Editing a nanobody against a Caulobacteraceae beta-helix repeat protein

The target was a right-handed parallel beta-helix repeat-containing protein from Caulobacteraceae, or possibly one domain of it. The site combined a strand, the loop after it and a helical stretch near the end of the chain.

Target sequence: MTDAANPILTLEPLGPGPTYTRINIWLPQLYIESARAGSQVIENRRFEGCLFEGPAVIIPVARCEFNGCDLGDQQGDPRSLMLAPLGKNRVVGPIAFKNCQFINCRFLGVGFTGEPAFLDDLTQAISGGAAQ

The starting binder, a 124-residue nanobody: QVQLQQSGGGLVQAGGSLRLSCAASGRTFSDYDFGWFRQAPGKEREFVGGIFASVIIITYADSVRGRFTISRDDAKATVYLQMNSLKPEDTAVYYCATVRKGRRITKPTDMDIWGQGTQVTVSS

Modelled complex:
């Protein structure tokens, strides 16, 4: 157990939001702060011009919006960012978001998983159109 | 069949703002993806930005990113294009277009239904 009085790395708290503007967000920290506040799902947040840093995987479970985002270019193949589930019902490990808006955000070292339709649309958005 | 009715447009000074609207009639708005396109005189129709319907994903051409914003109002079955910091090179006829989900939205030749077009003129 890491003692709070003996930190290896100390981070300024991100806080409860609900709006975050032009800050860097380390995704594991956002998850931990949300979990400590009683929620395993990050809900009802608006992120404007933020840089999200991994290593992490995001799953948007409901009512999320990605507007004007830059998801990064993994050597020109956007599918490098997409993680398809092997099962149909649940994926364990990703950080879940619900009713969150990502406006003009950038993502570094972050993967995405979810329903096939979401991954297809996200792939098309990164590559500038429909890829089917 | 669905129809797209555009409104907005007109003459505006460089640096100004304008909002275009694209209202869809006669069908379920959520089954379709929407794109905005523009065509300057003597040029091919080019993609401006678009909105995917499944999880809301909104994307923009590099030339307008940061200046233009796309949004939707599900209750009015309407898609909007908010244009800020307008430049003379933004002068064009602007079109909204729609296609069933799962199709490419960045190519004019892949779109099923087009609005009538709205002239936008940006004076220098």
């Amino acid at each position: 157990m890491t003692d709070a009085a003996n930190p290896i790395l100390t981070l300024e708290p991100l806080g409860p939001g609900p709006t975050y503007t032009r800050i860097n967000i380390w995704l594991p920290q956002l998850y931990i702060e949300s979990a400590r506040a009683g929620s395993q799902v990050i809900e009802n947040r608006r992120f404007e011009g933020c840089l999200f840093e991994g290593p992490a995987v995001i799953i948007p479970v409901a009512r999320c919006e990605f507007n004007g985002c830059d998801l990064g270019d993994q050597q020109g193949d956007p599918r490098s960012l997409m993680l398809a589930p092997l099962g149909k019902n649940r994926v364990v490990g990703p950080i879940a978001f619900k009713n969150c808006q990502f406006i003009n955000c950038r993502f570094l070292g972050v993967g995405f998983t979810g329903e096939p339709a979401f991954l297809d649309d996200l792939t098309q958005a990164i590559s500038g159109g429909a890829a089917q | 069949q669905v129809q797209l009715q555009q409104s907005g447009g007109g003459l505006v000074q460089a640096g100004g703002s304008l909002r275009l609207s694209c209202a869809a009639s006669g069908r379920t708005f959520s089954d379709y993806d929407f794109g905005w396109f523009r065509q300057a005189p003597g040029k091919e129709r080019e993609f401006v930005g678009g909105i995917f319907a499944s999880v809301i994903i909104i994307t923009y051409a590099d030339s307008v990113r940061g200046r233009f914003t796309i949004s939707r109002d599900d209750a009015k079955a309407t898609v909007y294009l908010q244009m800020n910091s307008l430049k003379p090179e933004d002068t064009a006829v602007y079109y909204c277009a729609t296609v069933r989900k799962g199709r490419r939205i960045t190519k004019p030749t892949d779109m099923d239904i087009w609005g009538q077009g709205t002239q936008v003129t940006v004076s220098s």

Residues are numbered sequentially along each chain, not by an antibody scheme. At the start, the binder's CDR2 loop made backbone hydrogen bonds to target Phe66 and Gly68 and lay against the helix around Asp121, while CDR3 reached target Gly128. All structures and binding effects here were computed rather than measured, and may be mistaken. Each mutant was built on, and compared with, the best design so far, called the parent sequence.

The first mutant, p.Phe52Leu, replaced a CDR2 ring that rested on target Asp121, Gln124 and Ala125. Introduced into the parent sequence, it produced a large loss in predicted binding and was set aside. No reliable pose emerged, so there were no contacts to explain the loss.

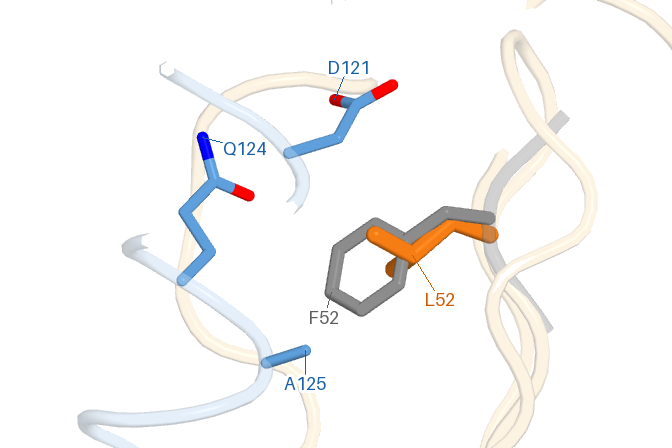
The p.Phe52Leu edit, with the old side chain in gray, the new one in orange and target Asp121, Gln124 and Ala125 in blue. These views use one predicted model apiece and draw its polar contacts as dashes; the description keeps to bonds found in a majority of the models.

In CDR3, p.Thr106Leu changed a residue that touched target Gly128. Tighter binding was computed, and this mutant became the parent sequence. Leucine kept that contact and also reached target Gln124, probably because its longer, nonpolar side chain covered more of the helix. In the framework, Ile70 gained a backbone hydrogen bond to target Asn67, while Arg65 lost its bond to target Gly68.

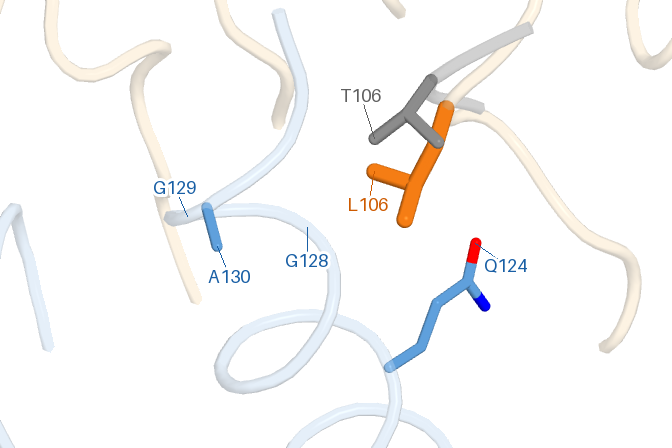
The p.Thr106Leu edit beside target Gln124, Gly128, Gly129 and Ala130.

Next, p.Phe52Leu + p.Ala53Ser revisited the ring on the helix, along with a neighbor that had no steady target contact. As a result, predicted affinity was gained, and both edits were carried forward. Leu52 kept the ring's partners, Ser53 grazed target Asp121, and binder Ser54 gained a backbone hydrogen bond to that aspartate. Leucine was therefore tolerated in this setting, though whether binder Ser53 or Leu106 made the difference was not isolated.

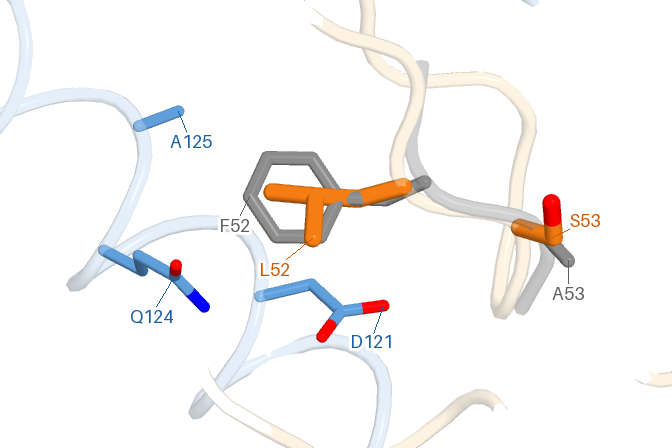
The p.Phe52Leu + p.Ala53Ser edits with target Asp121, Gln124 and Ala125.

The edit p.Val55Ala shortened a CDR2 side chain nestled against target Cys64, Phe66 and Phe118. Our model estimated that it greatly diminished binding. Alanine only brushed target Arg63, and the binder shifted position. Valine's branches had probably filled a hydrophobic space between strand and helix that a methyl group could not.

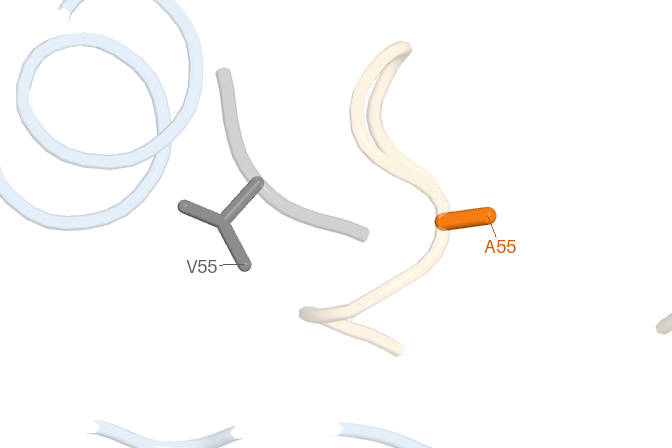
The p.Val55Ala edit, with the old binder laid onto the new pose.

In p.Ser54Leu + p.Thr59Asn, both edits fell in CDR2. The serine had touched target Ala117 and hydrogen-bonded to Asp121, and the threonine had bonded to the backbone of target Ala125. Placed in the parent sequence, the pair produced a large predicted loss in binding. The complex could not be modelled with confidence. Losing serine's hydroxyl was a plausible cause, but either edit could have been responsible.

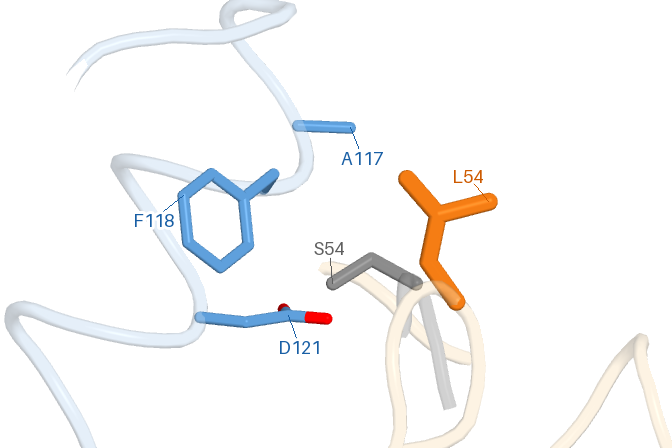
The p.Ser54Leu edit near target Ala117, Phe118 and Asp121.

The mutant p.Ser53Tyr + p.Ile105Asn altered the serine that grazed target Asp121 and a CDR3 isoleucine whose backbone bonded to target Gln124. Weaker binding was computed. Tyr53 still made only a glancing contact, while Asn105 lost the bond. Binder Arg103 and Leu106 also let go of Gln124, although Arg104 gained a backbone bond to it. That suggested a disturbed CDR3, without ruling out a cost from tyrosine.

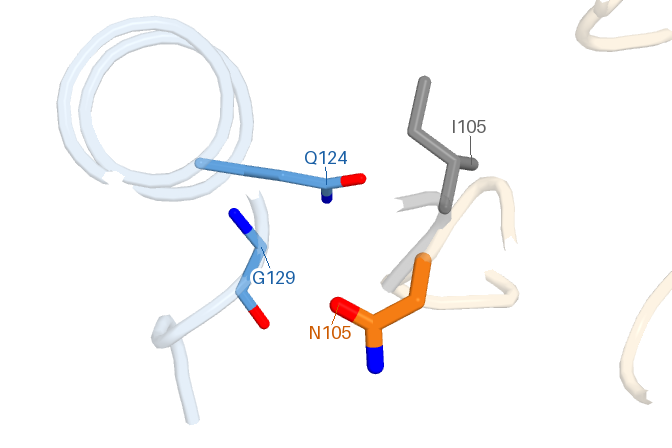
The p.Ile105Asn edit with target Gln124 and Gly129.

The single edit p.Ile105Asp put a negative charge on the same residue that bonded to target Gln124. As a result, much predicted affinity was lost. Aspartate hardly met Gln124, and the neighboring CDR3 contacts rearranged in a similar way. Although the original bond came from the backbone, the hydrophobic side chain may have held that backbone in place.

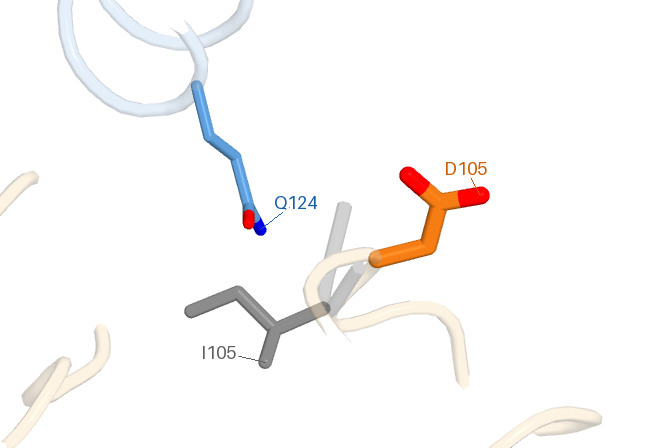
The p.Ile105Asp edit beside target Gln124.

With p.Arg104Leu + p.Ile105Leu, leucines replaced an arginine that leaned on target Gln124 and the isoleucine bonded to it. Our model estimated that binding was sharply diminished. It offered no trustworthy pose, leaving the cause open, but keeping position 105 hydrophobic was not enough in this pair.

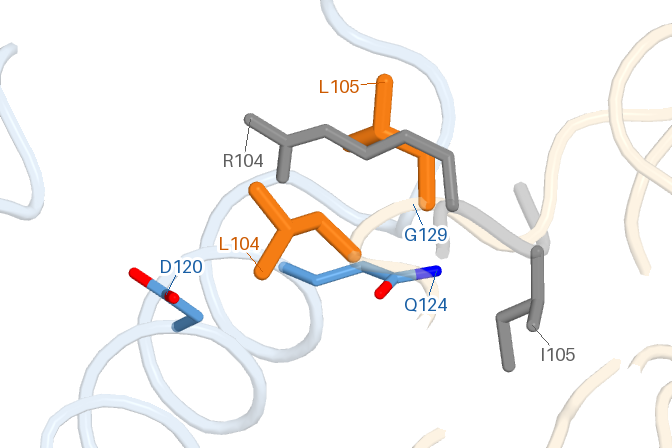
The p.Arg104Leu + p.Ile105Leu edits with target Asp120, Gln124 and Gly129.

Back in CDR2, p.Ile57Val trimmed a side chain seated on target Phe118, Asp121 and Leu122. Introduced into the parent sequence, it produced a loss in predicted binding. Valine touched the same residues, but with one carbon fewer it probably filled this largely hydrophobic patch less snugly.

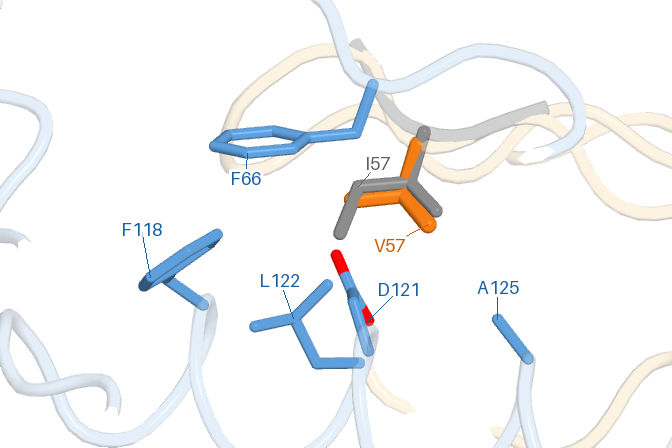
The p.Ile57Val edit among target Phe66, Phe118, Asp121, Leu122 and Ala125.

The mutant p.Ile57Met + p.Arg103Ser changed that same helix-facing isoleucine and a CDR3 arginine whose backbone bonded to target Gln124. Far weaker binding was computed, with no dependable pose. Flexible methionine may have fitted the patch poorly, but its effect could not be separated from the loss of arginine.

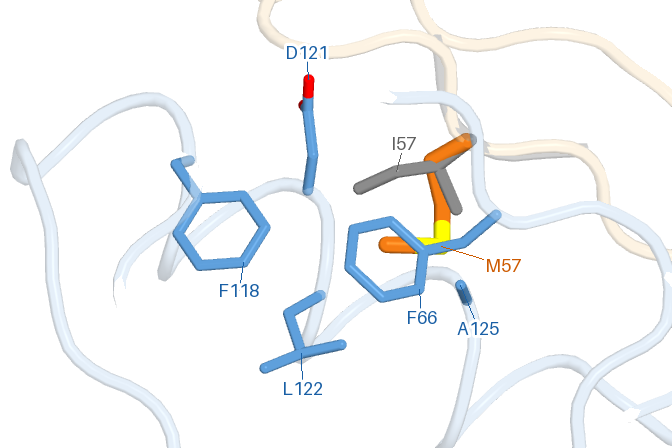
The p.Ile57Met edit among target Phe66, Phe118, Asp121, Leu122 and Ala125.

The edit p.Ser53Asp replaced the CDR2 serine that lightly touched target Asp121. As a result, predicted affinity fell steeply. The new aspartate also just skimmed Asp121, and binder Arg103 lost its bond to target Gln124. Repulsion between the carboxylates was a likely reason, since charges interact without close packing.

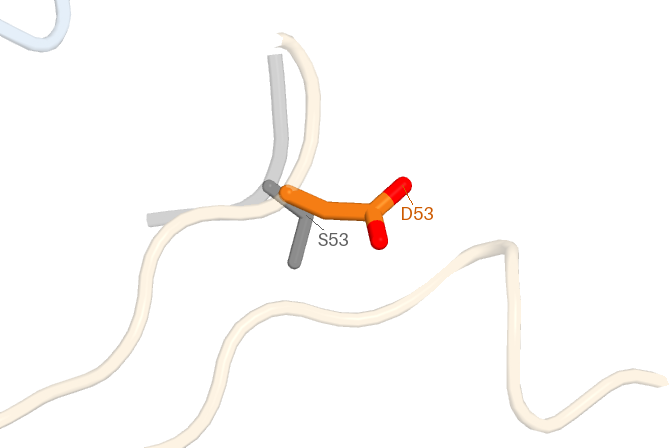
A close-up of the binder's p.Ser53Asp edit.

With p.Ile57Leu, an isomer took the place of the isoleucine on target Phe118, Asp121 and Leu122. Our model estimated that this strongly diminished binding. Leucine traded Phe118 for target Ala125, and binder Thr59 lost its hydrogen bond to that alanine. Taken with the valine result, this suggested that the patch was sensitive to branching as well as size.

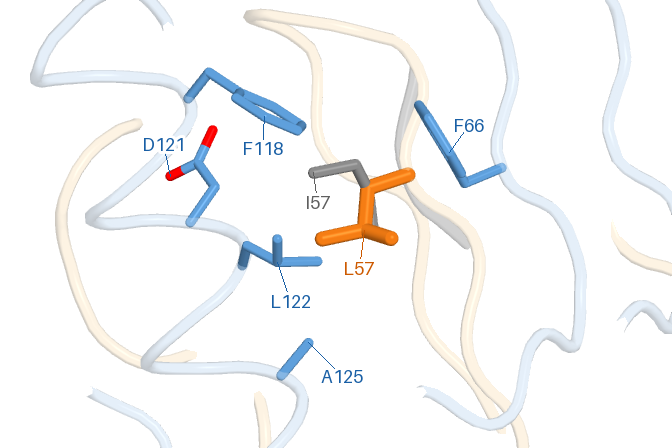
The p.Ile57Leu edit among target Phe66, Phe118, Asp121, Leu122 and Ala125.

The edit p.Ser54Gly removed a side chain that lay against target Ala117 and hydrogen-bonded to Asp121. In the parent sequence, it produced a predicted loss in binding. Glycine kept only a faint contact with Asp121, and binder Leu52 came away from target Gln124. Serine's small hydroxyl-bearing side chain probably helped fasten CDR2 to the helix.

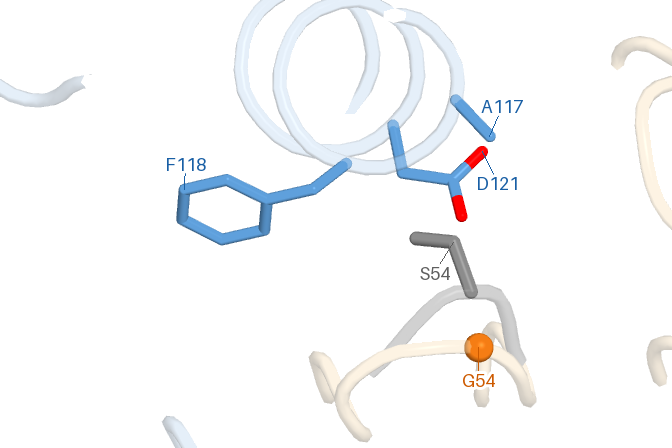
The p.Ser54Gly edit near target Ala117, Phe118 and Asp121.

In CDR1, p.Asp33Asn swapped an aspartate lying close to target Asp121 for its neutral amide. Much tighter binding was computed, and the mutant became the parent sequence. Asn33 made no steady target contact, and binder Arg103 and Leu106 lost contacts with target Gln124 and Ser127, respectively. The gain most likely came from relieving repulsion between like charges.

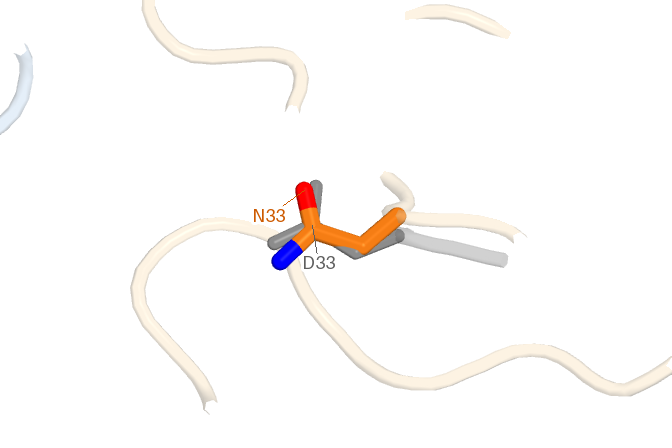
A close-up of the binder's p.Asp33Asn edit.

The edit p.Leu106Tyr enlarged the CDR3 residue resting on target Gln124 and Gly128. Predicted affinity was neither appreciably gained nor lost, so leucine stayed. Tyrosine added contact with target Gly129 and a hydrogen bond to the Gln124 backbone. However, binder Ile105 lost its own bond to Gln124 and binder Thr59 left target Ala125, so the changes may have cancelled out.

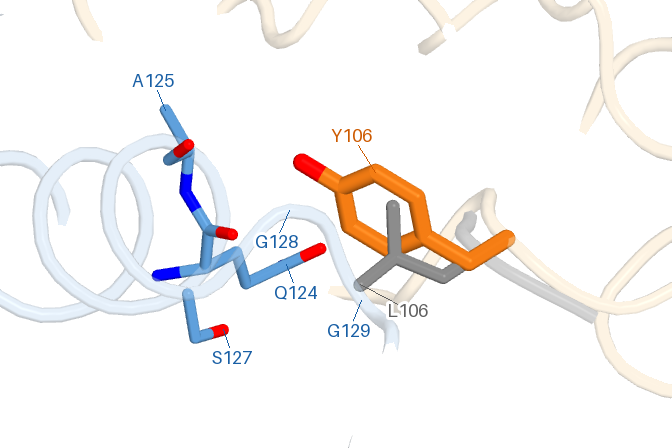
The p.Leu106Tyr edit with target Gln124, Ala125, Ser127, Gly128 and Gly129.

Then p.Ile105Asp recurred, now alongside Asn33, with the old isoleucine still bonded through its backbone to target Gln124. Our model estimated that it greatly diminished binding. Aspartate again lost the bond, and binder Arg104 also parted from Gln124, reinforcing the idea that isoleucine supported the loop's shape.

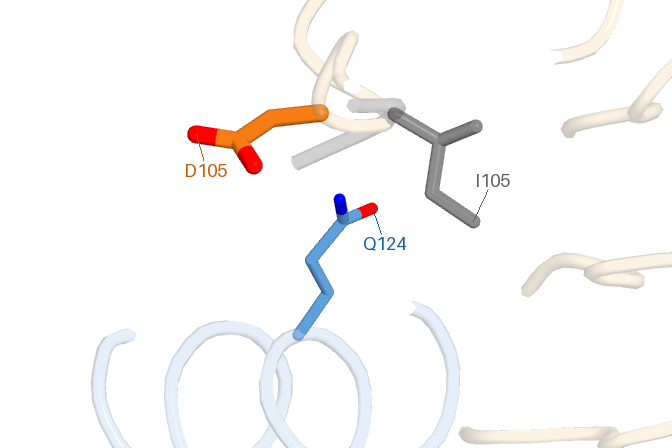
The p.Ile105Asp edit next to target Gln124.

The mutant p.Thr59Glu + p.Leu106Tyr changed the threonine on target Ala125 and the leucine on target Gln124 and Gly128. Introduced into the parent sequence, the pair produced a loss in predicted binding. Glu59 still touched Ala125, and Tyr106 met target Gln124 and Gly129. Binder Ile56 lost its backbone bond to target Cys64, while Arg104 and Ile105 lost their hold on target Gln124. Since tyrosine alone had been about neutral, the cost probably came from glutamate, by itself or in combination.

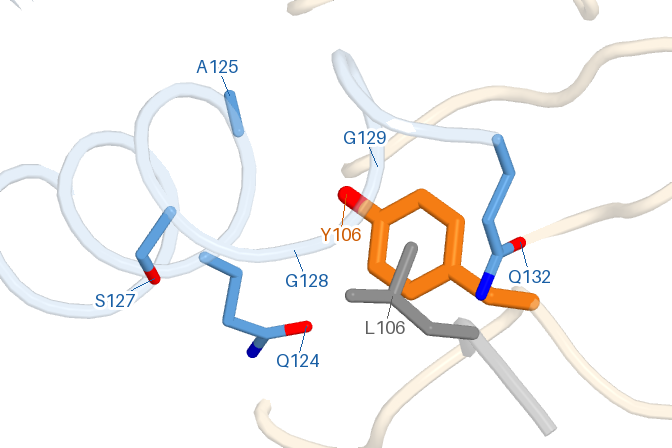
The p.Leu106Tyr edit with target Gln124, Ala125, Ser127, Gly128, Gly129 and Gln132.

The best design overall carried p.Asp33Asn + p.Phe52Leu + p.Ala53Ser + p.Thr106Leu. It was predicted to bind far better than the starting nanobody, with a confidently modelled interface.

Final sequence: QVQLQQSGGGLVQAGGSLRLSCAASGRTFSDYNFGWFRQAPGKEREFVGGILSSVIIITYADSVRGRFTISRDDAKATVYLQMNSLKPEDTAVYYCATVRKGRRILKPTDMDIWGQGTQVTVSS

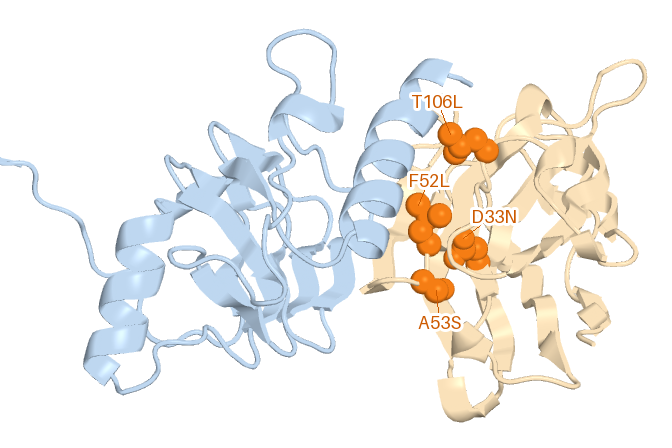
The whole final complex, with the target in pale blue, the binder in pale orange and side chains that differ from the start as orange spheres.

Against this target, the predictions favored a CDR2 that gripped both strand and helix. Binder Ile56 and Ile58 paired with the backbone of target Cys64, Phe66 and Gly68, while framework Tyr60 and Ile70 bonded to target Asn67, though none of these was edited. The hydrophobic surface around target Phe118 preferred beta-branched side chains from the binder: valine over alanine at 55, and isoleucine over valine or leucine at 57. Serine at 54 supplied a small hydrogen-bond donor for target Asp121, and leucine at 52 was accepted in the company of Ser53 and Leu106.

In CDR3, the predictions favored isoleucine at 105, with its backbone bonded to target Gln124, and a residue larger than threonine at 106, where leucine and tyrosine did about equally well. They argued against trimming the hydrophobic contacts and against aspartate at binder positions 33, 53 and 105. Near target Asp121, neutral side chains were preferred, even where they made no steady contact with the target.